This document is about binders for an SRPBCC family protein from a Saprospiraceae bacterium.

Target sequence: MIECSNSIDIQRPLSTVAFYAANPDRAISWYQNIKKVTWLTPRPLQKGSRLLFEARFMGRSMRYTYEVIEYEPKKMLVMEASDGPFPMKTTYRWEQVGPDRTRMTLINAGGNFKWFRKWAIRSMNKANQKDLLQLKRILEAHQRS

Starting binder, the first parent: MNEEILEALLSSDYDNPDYKLFAIIYYFEETGNEKLKKAMIKTEDEEDSEIKLEKLREWYKSR

Folding the sequences together gives this model.
Amino acid sequence: MIECSNSIDIQRPLSTVAFYAANPDRAISWYQNIKKVTWLTPRPLQKGSRLLFEARFMGRSMRYTYEVIEYEPKKMLVMEASDGPFPMKTTYRWEQVGPDRTRMTLINAGGNFKWFRKWAIRSMNKANQKDLLQLKRILEAHQRS
Amino acid sequence: MNEEILEALLSSDYDNPDYKLFAIIYYFEETGNEKLKKAMIKTEDEEDSEIKLEKLREWYKSR
Repeated sequence: MIECSNSIDIQRPLSTVAFYAANPDRAISWYQNIKKVTWLTPRPLQKGSRLLFEARFMGRSMRYTYEVIEYEPKKMLVMEASDGPFPMKTTYRWEQVGPDRTRMTLINAGGNFKWFRKWAIRSMNKANQKDLLQLKRILEAHQRS
Repeated sequence: MNEEILEALLSSDYDNPDYKLFAIIYYFEETGNEKLKKAMIKTEDEEDSEIKLEKLREWYKSR
């Protein structure tokens, strides 16, 4: 199973970054490949929450159910899916690295690749970094209003 | 997975070409398509994902 990790520094307070990024209702605003998120369990987010994600993959819409395995507000969120095309795991980590600067780390794991493993990792890293940049743009734009 | 999926991947527009490349790599890993493997290797020196995709589209059309 491949694992991809990307980090970005966002010039906003820890709580602002962590609560926006952890909120599944906001996922479609910053992920390029997610079309819809549906709560299968009641709000708010907690360990055991289940979310149905609809994404574009392999030229078509794909659905998978993420379950929250671990959630420590402002520190860490771990979600896993077993009903997609392959097992998938997504981890967010947040740390304060300055008074108004937060480092977010996005870790995505999944898929079995043996021939083009390095290319698959590189492609996913590039895609994840673009998503993090979009998140950064959104959160830093609010600072000006 | 069949060639209809590969054609859809190569002819469709995605907002993010890196997700499309990832899906094409996954398609290869599932199918073992040897002609696709050779075409992908020819693009390995290209750093720009959209240019890689354009080269793969050209290969697909000319095969």

Every structure and every ranking below was computed, and no binding was measured in a laboratory.

## Candidate 1: Phe22Leu and Lys37Tyr

With the changes Phe22Leu (helix 2) and Lys37Tyr (helix 3), predicted affinity held about level, and the parent was kept. Phe22 had packed on target Ile2, Phe57, Phe86, Phe113, Ala120 and Met124; Leu22 kept only the last three. Lys37 had lain against target Trp115 and Phe116, and Tyr37 kept only Phe116. Leucine is smaller but still greasy, which may be why the loss of contacts cost so little.

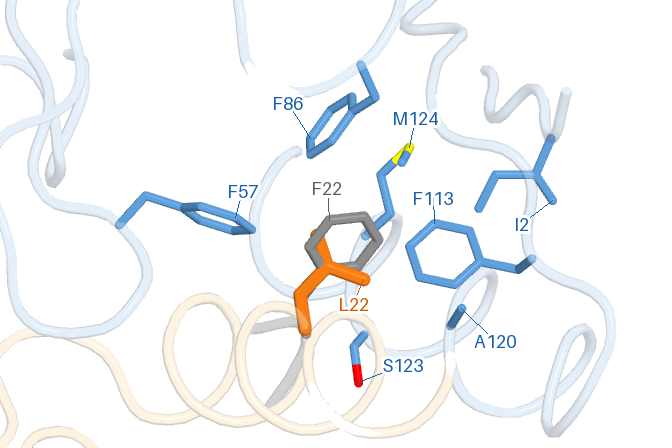
Phe22Leu, with the old side chain in gray, the new one in orange and target residues, including Phe86, Phe113 and Met124, in blue. Each close-up shows one of several predicted models, with close polar atoms joined by dashes; a bond that most other predictions lack is treated as absent in the text.

## Candidate 2: Tyr26Met and Phe28Lys

Two changes in helix 2, Tyr26Met and Phe28Lys, were tried together, and predicted affinity fell. The parent stayed. In it, Tyr26 packed on target Phe57, Met58, Phe86 and Phe113, while Phe28 packed on target Trp115 and Phe116. The variant could not be placed reliably on the target, so its new contacts are unknown. A likely reason is the loss of two aromatic rings from an aromatic surface, though the pair cannot be separated.

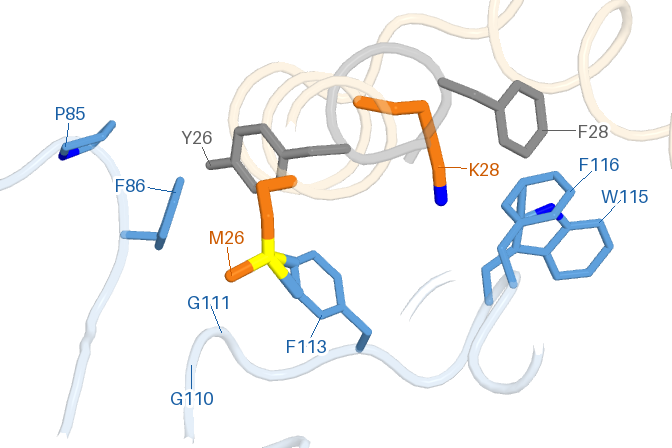
Tyr26Met and Phe28Lys, shown with target residues including Phe86, Phe113, Trp115 and Phe116.

## Candidate 3: Tyr19Arg and Ile41Tyr

For Tyr19Arg (helix 2) with Ile41Tyr (helix 3), predicted affinity rose, and this candidate became the parent. Tyr19 had packed on target Asn33, Met124 and Ala127 and hydrogen-bonded to target Asp131. Arg19 kept only the Ala127 packing but formed a salt bridge with Asp131. Residue 41 packed on target Phe116 before and after. Pairing a positive side chain with acidic Asp131 probably helped, but Tyr41 may have contributed too.

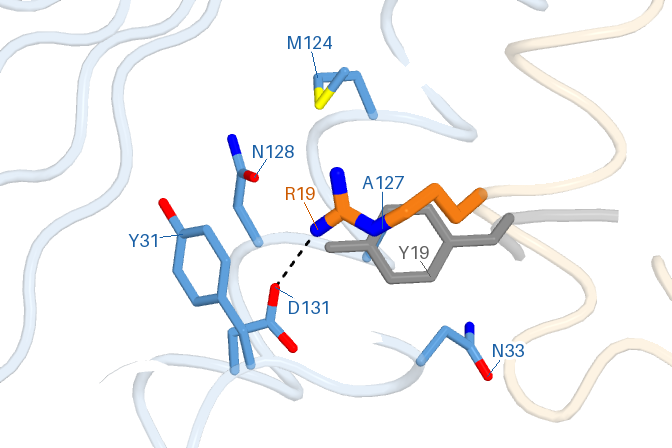
Tyr19Arg, shown with target residues including Asn33, Ala127 and Asp131.

## Candidate 4: Glu29Arg and Glu47Leu

Glu29Arg in helix 2 and Glu47Leu in a loop were combined, and predicted affinity decreased sharply; the parent was retained. Glu29 had packed on target Phe113, Lys114 and Trp115, and its side chain had hydrogen-bonded to the target backbone at Lys114, Trp115 and Phe116. Glu47 only grazed target Arg122 and Lys126. No dependable pose emerged for the variant. Arginine puts a positive charge where an acid had sat beside Lys114, a probable source of repulsion.

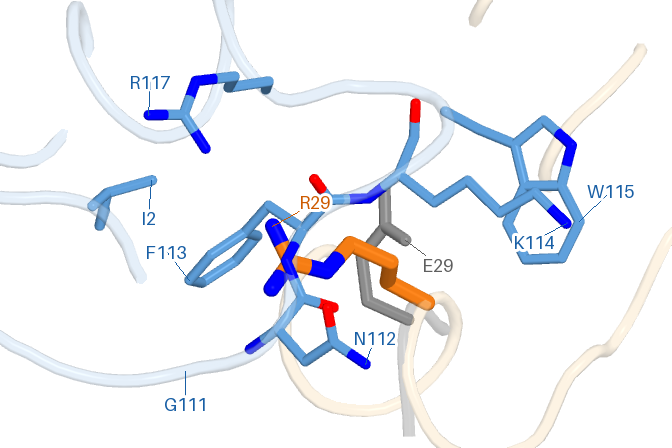
Glu29Arg laid onto the earlier design's pose, with target residues including Lys114 and Trp115.

## Candidate 5: Glu29Lys and Glu47Val

The same two positions were changed again, to Glu29Lys and Glu47Val, and again predicted affinity fell by a large margin. The parent did not change. The contacts at stake were those of the previous candidate: Glu29 against the 113 to 116 stretch of the target, and Glu47 lightly touching Arg122 and Lys126. Once more the model gave no trustworthy placement. Lysine shares arginine's positive charge, so the same clash with Lys114 is the likely reason, although residue 47 also changed both times.

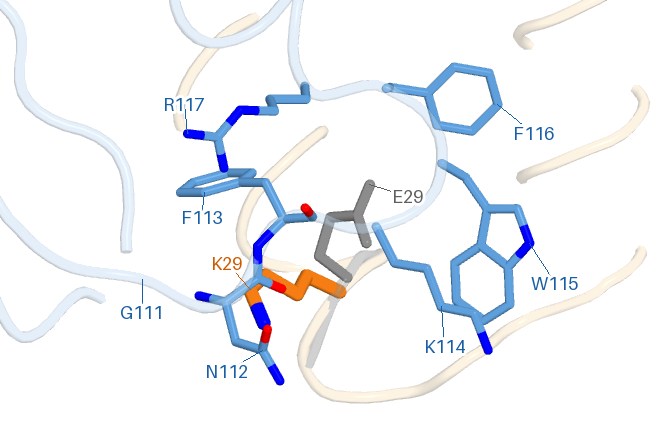
Glu29Lys laid onto the earlier design's pose, with target residues including Lys114, Trp115 and Phe116.

## Candidate 6: Glu7Lys and Met40Leu

Here Glu7Lys (helix 1) accompanied Met40Leu (helix 3). Predicted affinity increased greatly, and the candidate became the new parent. Yet the direct contacts barely moved: residue 7 had no steady contact with the target in either version, and residue 40 packed on target Phe116 and Trp119 in both. Elsewhere, Arg19 gained a hydrogen bond to target Asn128, while Asp18 lost its salt bridge with target Lys130. These contacts do not explain so large a gain.

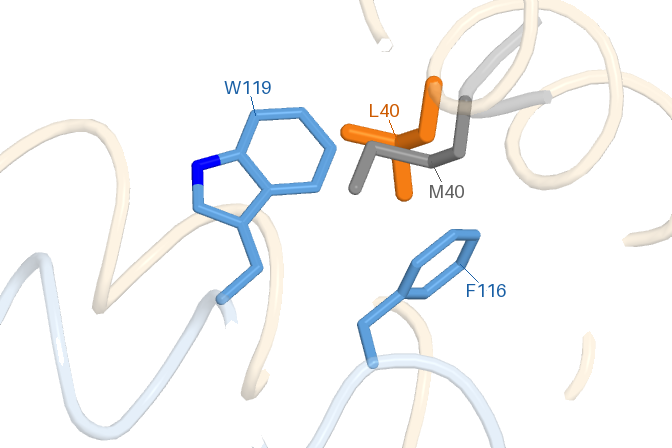
Met40Leu, shown with target residues Phe116 and Trp119.

## Candidate 7: Tyr26His and Leu40His

Tyr26His in helix 2 and Leu40His in helix 3 brought a steep drop in predicted affinity, so the parent remained. Tyr26 now packed on target Phe86, Pro87, Met88, Gly111 and Phe113, and its side chain hydrogen-bonded to the backbone of Pro87. Leu40 covered target Phe116 and Trp119. The variant had no reliable pose. Histidine is more polar than either residue it replaced, which probably suits these greasy surfaces poorly.

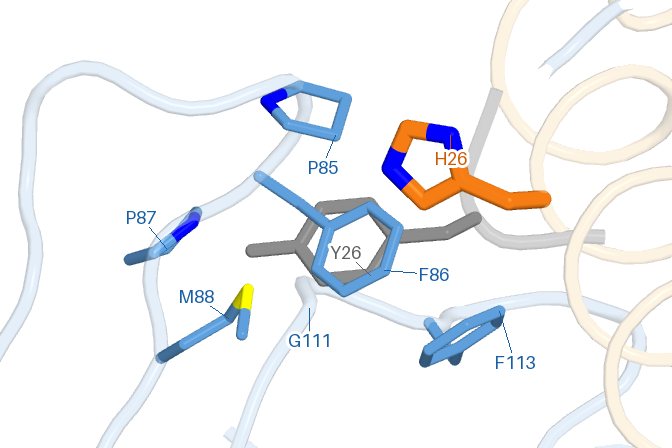
Tyr26His, shown with target residues including Phe86, Pro87, Met88 and Phe113.

## Candidate 8: Ala8Asp and Arg19Trp

When Ala8Asp (helix 1) was joined with Arg19Trp (helix 2), predicted affinity fell heavily. The parent carried on. Asp8 gave up Ala8's packing on target Phe57 but gained a salt bridge with target Arg60. Trp19 still packed on target Asn33 and Ala127, but lost the salt bridge with Asp131 and the hydrogen bonds to Asn33 and Asn128. Tryptophan has no positive charge to offer Asp131, which may account for part of the fall.

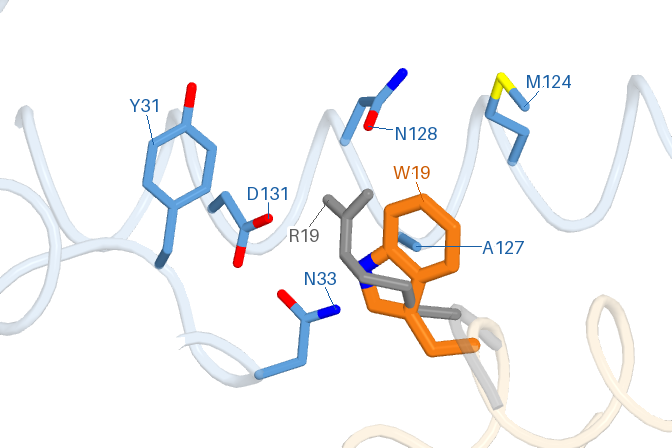
Arg19Trp, shown with target residues including Asn33, Ala127, Asn128 and Asp131.

## Candidate 9: Phe28Met and Thr43Glu

The changes were Phe28Met in helix 2 and Thr43Glu in helix 3, and predicted affinity decreased strongly; the parent was unchanged. Phe28 had packed on target Trp115 and Phe116, whereas Met28 reached only Phe116. Thr43's slight touch on target Trp119 disappeared, as did Arg19's hydrogen bond to Asn128. Methionine is greasy but not aromatic, so losing the ring beside Trp115 is a plausible cause.

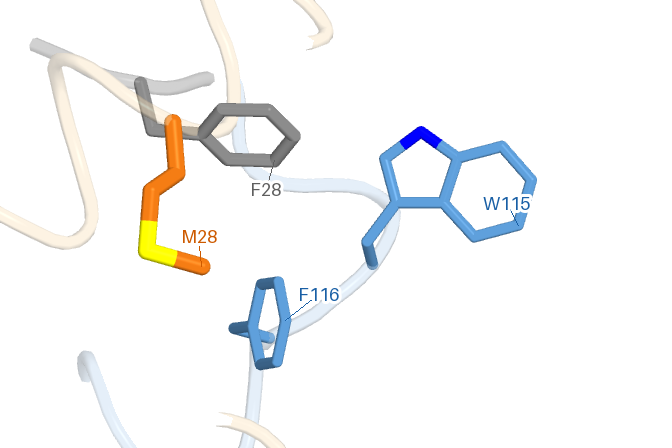
Phe28Met, shown with target residues Trp115 and Phe116.

## Candidate 10: Ala8Ser and Arg19Ala

Ala8Ser and Arg19Ala, in helices 1 and 2, lowered predicted affinity by a wide margin, leaving the parent in place. Ser8 packed on target Met58 instead of Phe57. Ala19 kept only a faint touch on target Ala127, losing the salt bridge with Asp131 and the hydrogen bonds to Asn33 and Asn128. Alanine is too short and uncharged to replace them, which probably mattered. Tyr26 also lost its hydrogen bond to the Pro87 backbone.

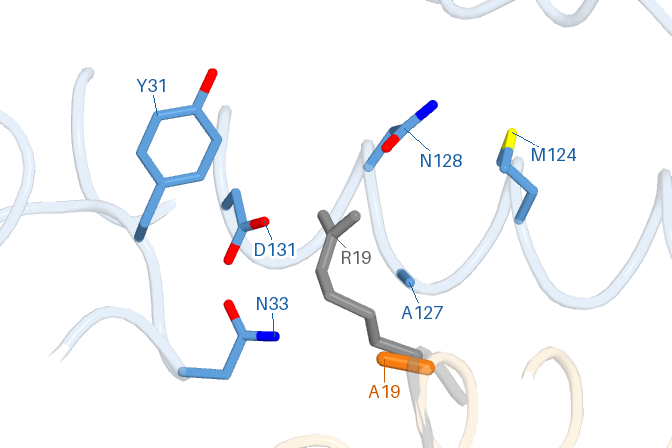
Arg19Ala, shown with target residues including Asn33, Ala127, Asn128 and Asp131.

## Candidate 11: Asp15Lys and Leu21Met

With Asp15Lys in a loop and Leu21Met in helix 2, predicted affinity rose, and the pair was carried forward as the parent. Lys15 still packed on target Gln32, and its backbone hydrogen-bonded to target Asn33 as well as Lys130. Its positive charge lay near target Arg56, an unfavorable feature that did not prevent the gain. Met21 packed on target Trp119, which Leu21 had only brushed. That added greasy contact may have helped, but the two changes were not tested apart.

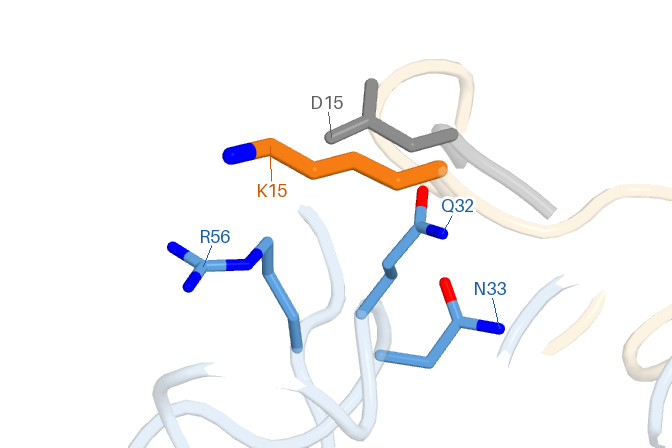
Asp15Lys, shown with target residues Gln32, Asn33 and Arg56.

## Candidate 12: Asp13Lys and Met21Ile

Asp13Lys (loop) and Met21Ile (helix 2) went in together, and predicted affinity dropped a long way. The parent was kept. Asp13 had only skimmed target Arg56 and Phe57, and Lys13 had no steady contact. Ile21 still packed on target Trp119, as Met21 had. The listed contacts offer little to explain a fall of this size.

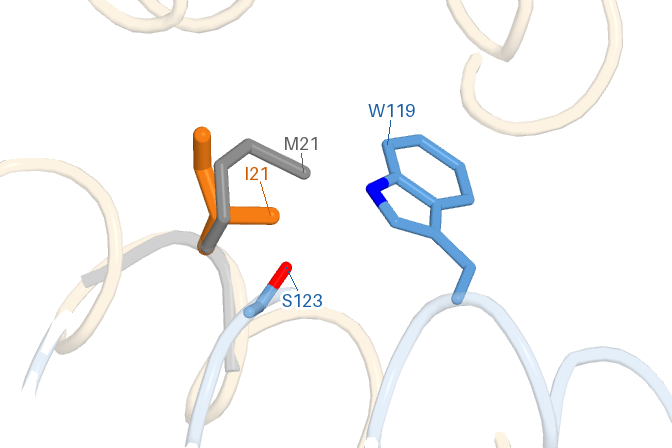
Met21Ile, shown with target residues Trp119 and Ser123.

## Candidate 13: Lys15Asp and Arg19Tyr

Lys15Asp and Arg19Tyr returned two positions to their starting residues, and predicted affinity fell sharply, so the parent stood. Asp15 lost the packing on target Gln32 and the backbone hydrogen bonds to Asn33 and Lys130. Tyr19 packed on target Phe86, Met124 and Ala127, but gave up the salt bridge with Asp131 and the hydrogen bonds to Asn128 and the Ala127 backbone. Greasy packing apparently did not make up for the lost polar and charged contacts.

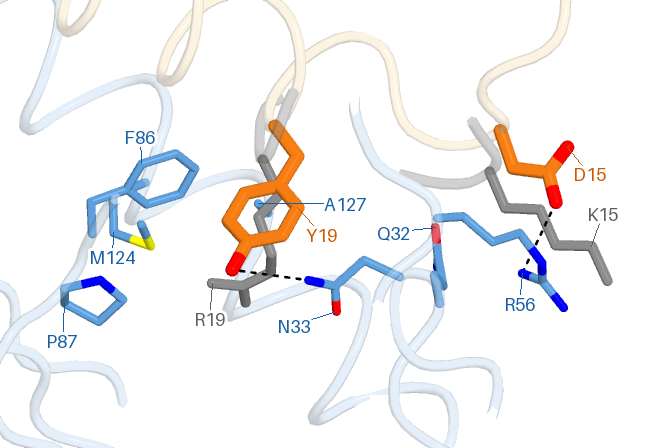
Lys15Asp and Arg19Tyr, shown with target residues including Gln32, Asn33, Phe86 and Ala127.

## Candidate 14: Ser12Gly and Phe22Trp

For Ser12Gly in a loop and Phe22Trp in helix 2, predicted affinity was essentially unchanged, and the parent was not replaced. Trp22 lost target Ile2 but gained Phe86, while still packing on Met88, Phe113, Ala120 and Met124. Gly12 lightly touched target Met58, where Ser12 had made no steady contact. Tryptophan is large, greasy and aromatic like phenylalanine, which probably explains why the surface accepted it.

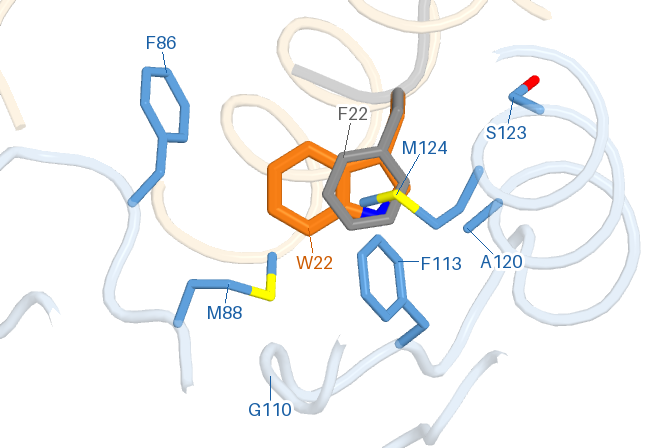
Phe22Trp, shown with target residues including Phe86, Met88, Phe113 and Met124.

## Candidate 15: Glu4Val and Phe28Asp

Glu4Val in helix 1 and Phe28Asp in helix 2 produced a large decrease in predicted affinity. The parent held its place. Glu4 had no steady contact with the target, while Phe28 packed on target Trp115 and Phe116. The model could not settle on a pose for the variant. Replacing an aromatic ring with a charged acid between greasy neighbors is the likelier source of trouble.

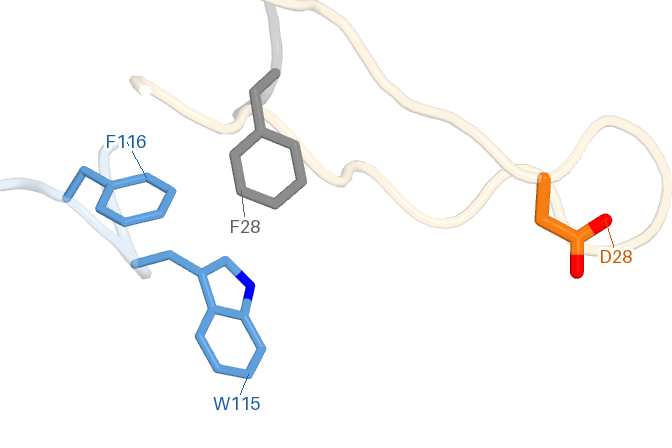
Phe28Asp laid onto the earlier design's pose, with target residues Trp115 and Phe116.

## Candidate 16: Tyr27Lys and Lys52Glu

After Tyr27Lys (helix 2) and Lys52Glu (helix 4), predicted affinity was far lower, and the parent was retained. Tyr27 had packed on target Phe86, and Lys52 on target Trp119. With no dependable pose for the variant, the replacement contacts cannot be read. Exchanging tyrosine's ring for a charge next to Phe86 may have hurt, but Lys52Glu could equally be involved.

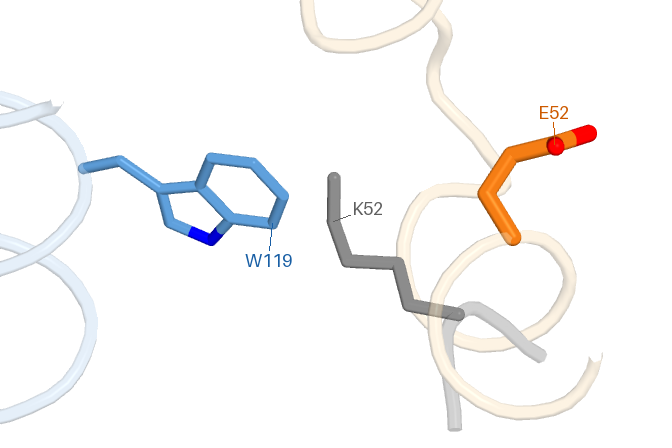
Lys52Glu laid onto the earlier design's pose, with target residue Trp119.

## Candidate 17: Ser11Ala and Glu47Met

Two loop changes, Ser11Ala and Glu47Met, were made, and predicted affinity decreased; the parent remained. Residue 11 shifted from a light touch on target Phe57 to one on Met58. Met47 lost Glu47's slight contact with target Lys126, and with it a negative charge near a positive one, a possible contributor. Farther off, Tyr14 no longer packed on target Asn33, and Arg19 lost its hydrogen bond to the Ala127 backbone.

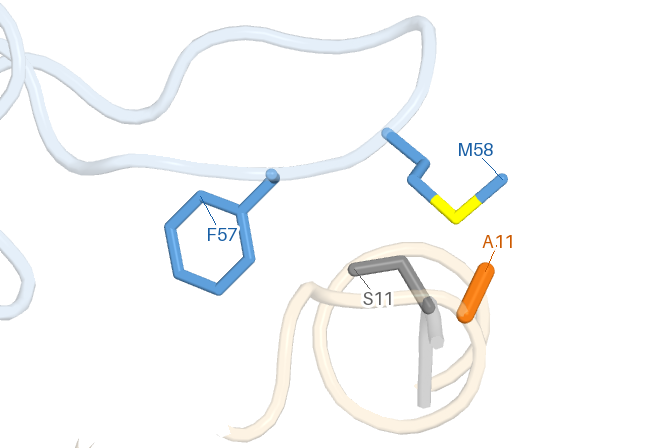
Ser11Ala, shown with target residues Phe57 and Met58.

## Candidate 18: Glu4Arg and Leu9Phe

Glu4Arg and Leu9Phe, both in helix 1, cut predicted affinity severely, and the parent was kept. Phe9 still packed on target Met62 and Phe86 and added Phe57. Arg4, however, sat near target Arg60, and Ile5 lost its packing on target Pro85 and Phe86. Repulsion between the two arginines may have contributed, though the bulkier Phe9 cannot be ruled out.

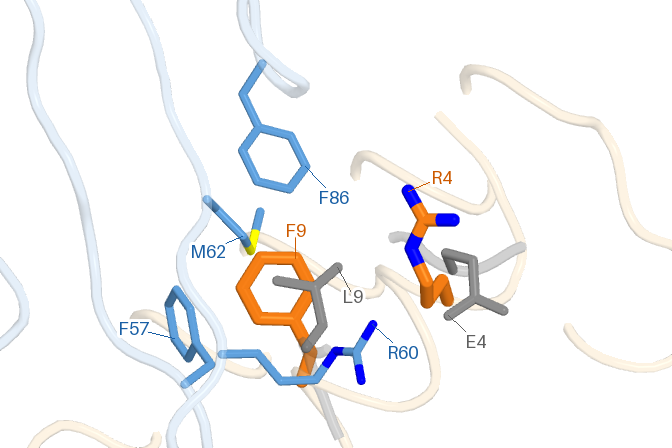
Glu4Arg and Leu9Phe, shown with target residues Phe57, Arg60, Met62 and Phe86.

## Candidate 19: Ile5Thr and Tyr41Thr

With Ile5Thr in helix 1 and Tyr41Thr in helix 3, predicted affinity fell, and the parent was again kept. Ile5 had packed on target Pro85 and Phe86, which Thr5 only grazed. Tyr41 had packed on target Phe116, and Thr41 barely met it. Threonine is smaller and more polar than tyrosine and less greasy than isoleucine, so weaker packing at both sites is the probable reason.

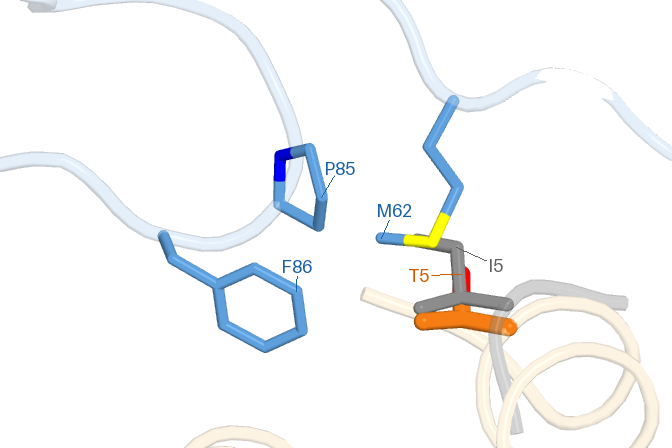
Ile5Thr, shown with target residues Met62, Pro85 and Phe86.

## The final design

The parent from candidate 11 was never displaced and is the overall best, with predicted affinity far above the start. It carries Glu7Lys, Asp15Lys, Tyr19Arg, Leu21Met, Met40Leu and Ile41Tyr.

Final sequence: MNEEILKALLSSDYKNPDRKMFAIIYYFEETGNEKLKKALYKTEDEEDSEIKLEKLREWYKSR

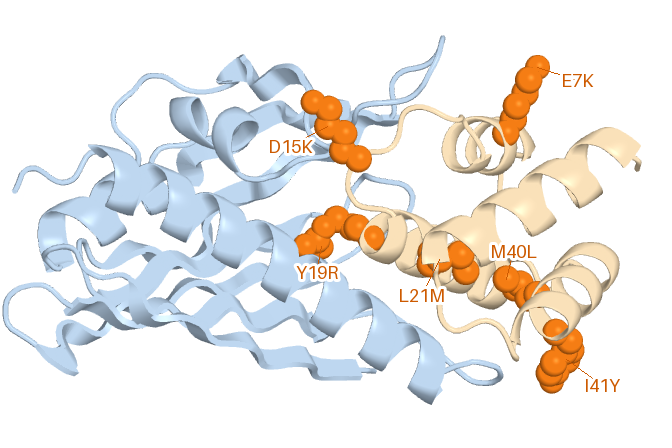
The whole final complex, with the target in pale blue, the binder in pale orange and the side chains that differ from the start as orange spheres.

## What this target wants from a binder

The predictions favor a greasy, largely aromatic helix 2 with charges at chosen points. Position 28 faces target Trp115 and Phe116 and favors phenylalanine: lysine, methionine and aspartate all came with losses. Tyrosine is favored at 26, against target Phe86 and Phe113. Position 22 is more forgiving, since leucine and tryptophan both held level.

Position 29 favors glutamate beside target Lys114, and positive replacements are best avoided. Position 19 favors arginine, which can pair with target Asp131; tyrosine, tryptophan and alanine all ranked lower. Around these, leucine at 40, tyrosine at 41 and isoleucine at 5 supply greasy packing, and polar substitutes there accompanied losses.

Some doubt remains, because every candidate carried two changes. Lysine at 15 and methionine at 21 arrived together, and the benefit of lysine at 7 cannot be separated from that of leucine at 40. New contacts alone were also a poor guide: aspartate at 8 gained a salt bridge and phenylalanine at 9 gained packing, yet both belonged to candidates that fell far.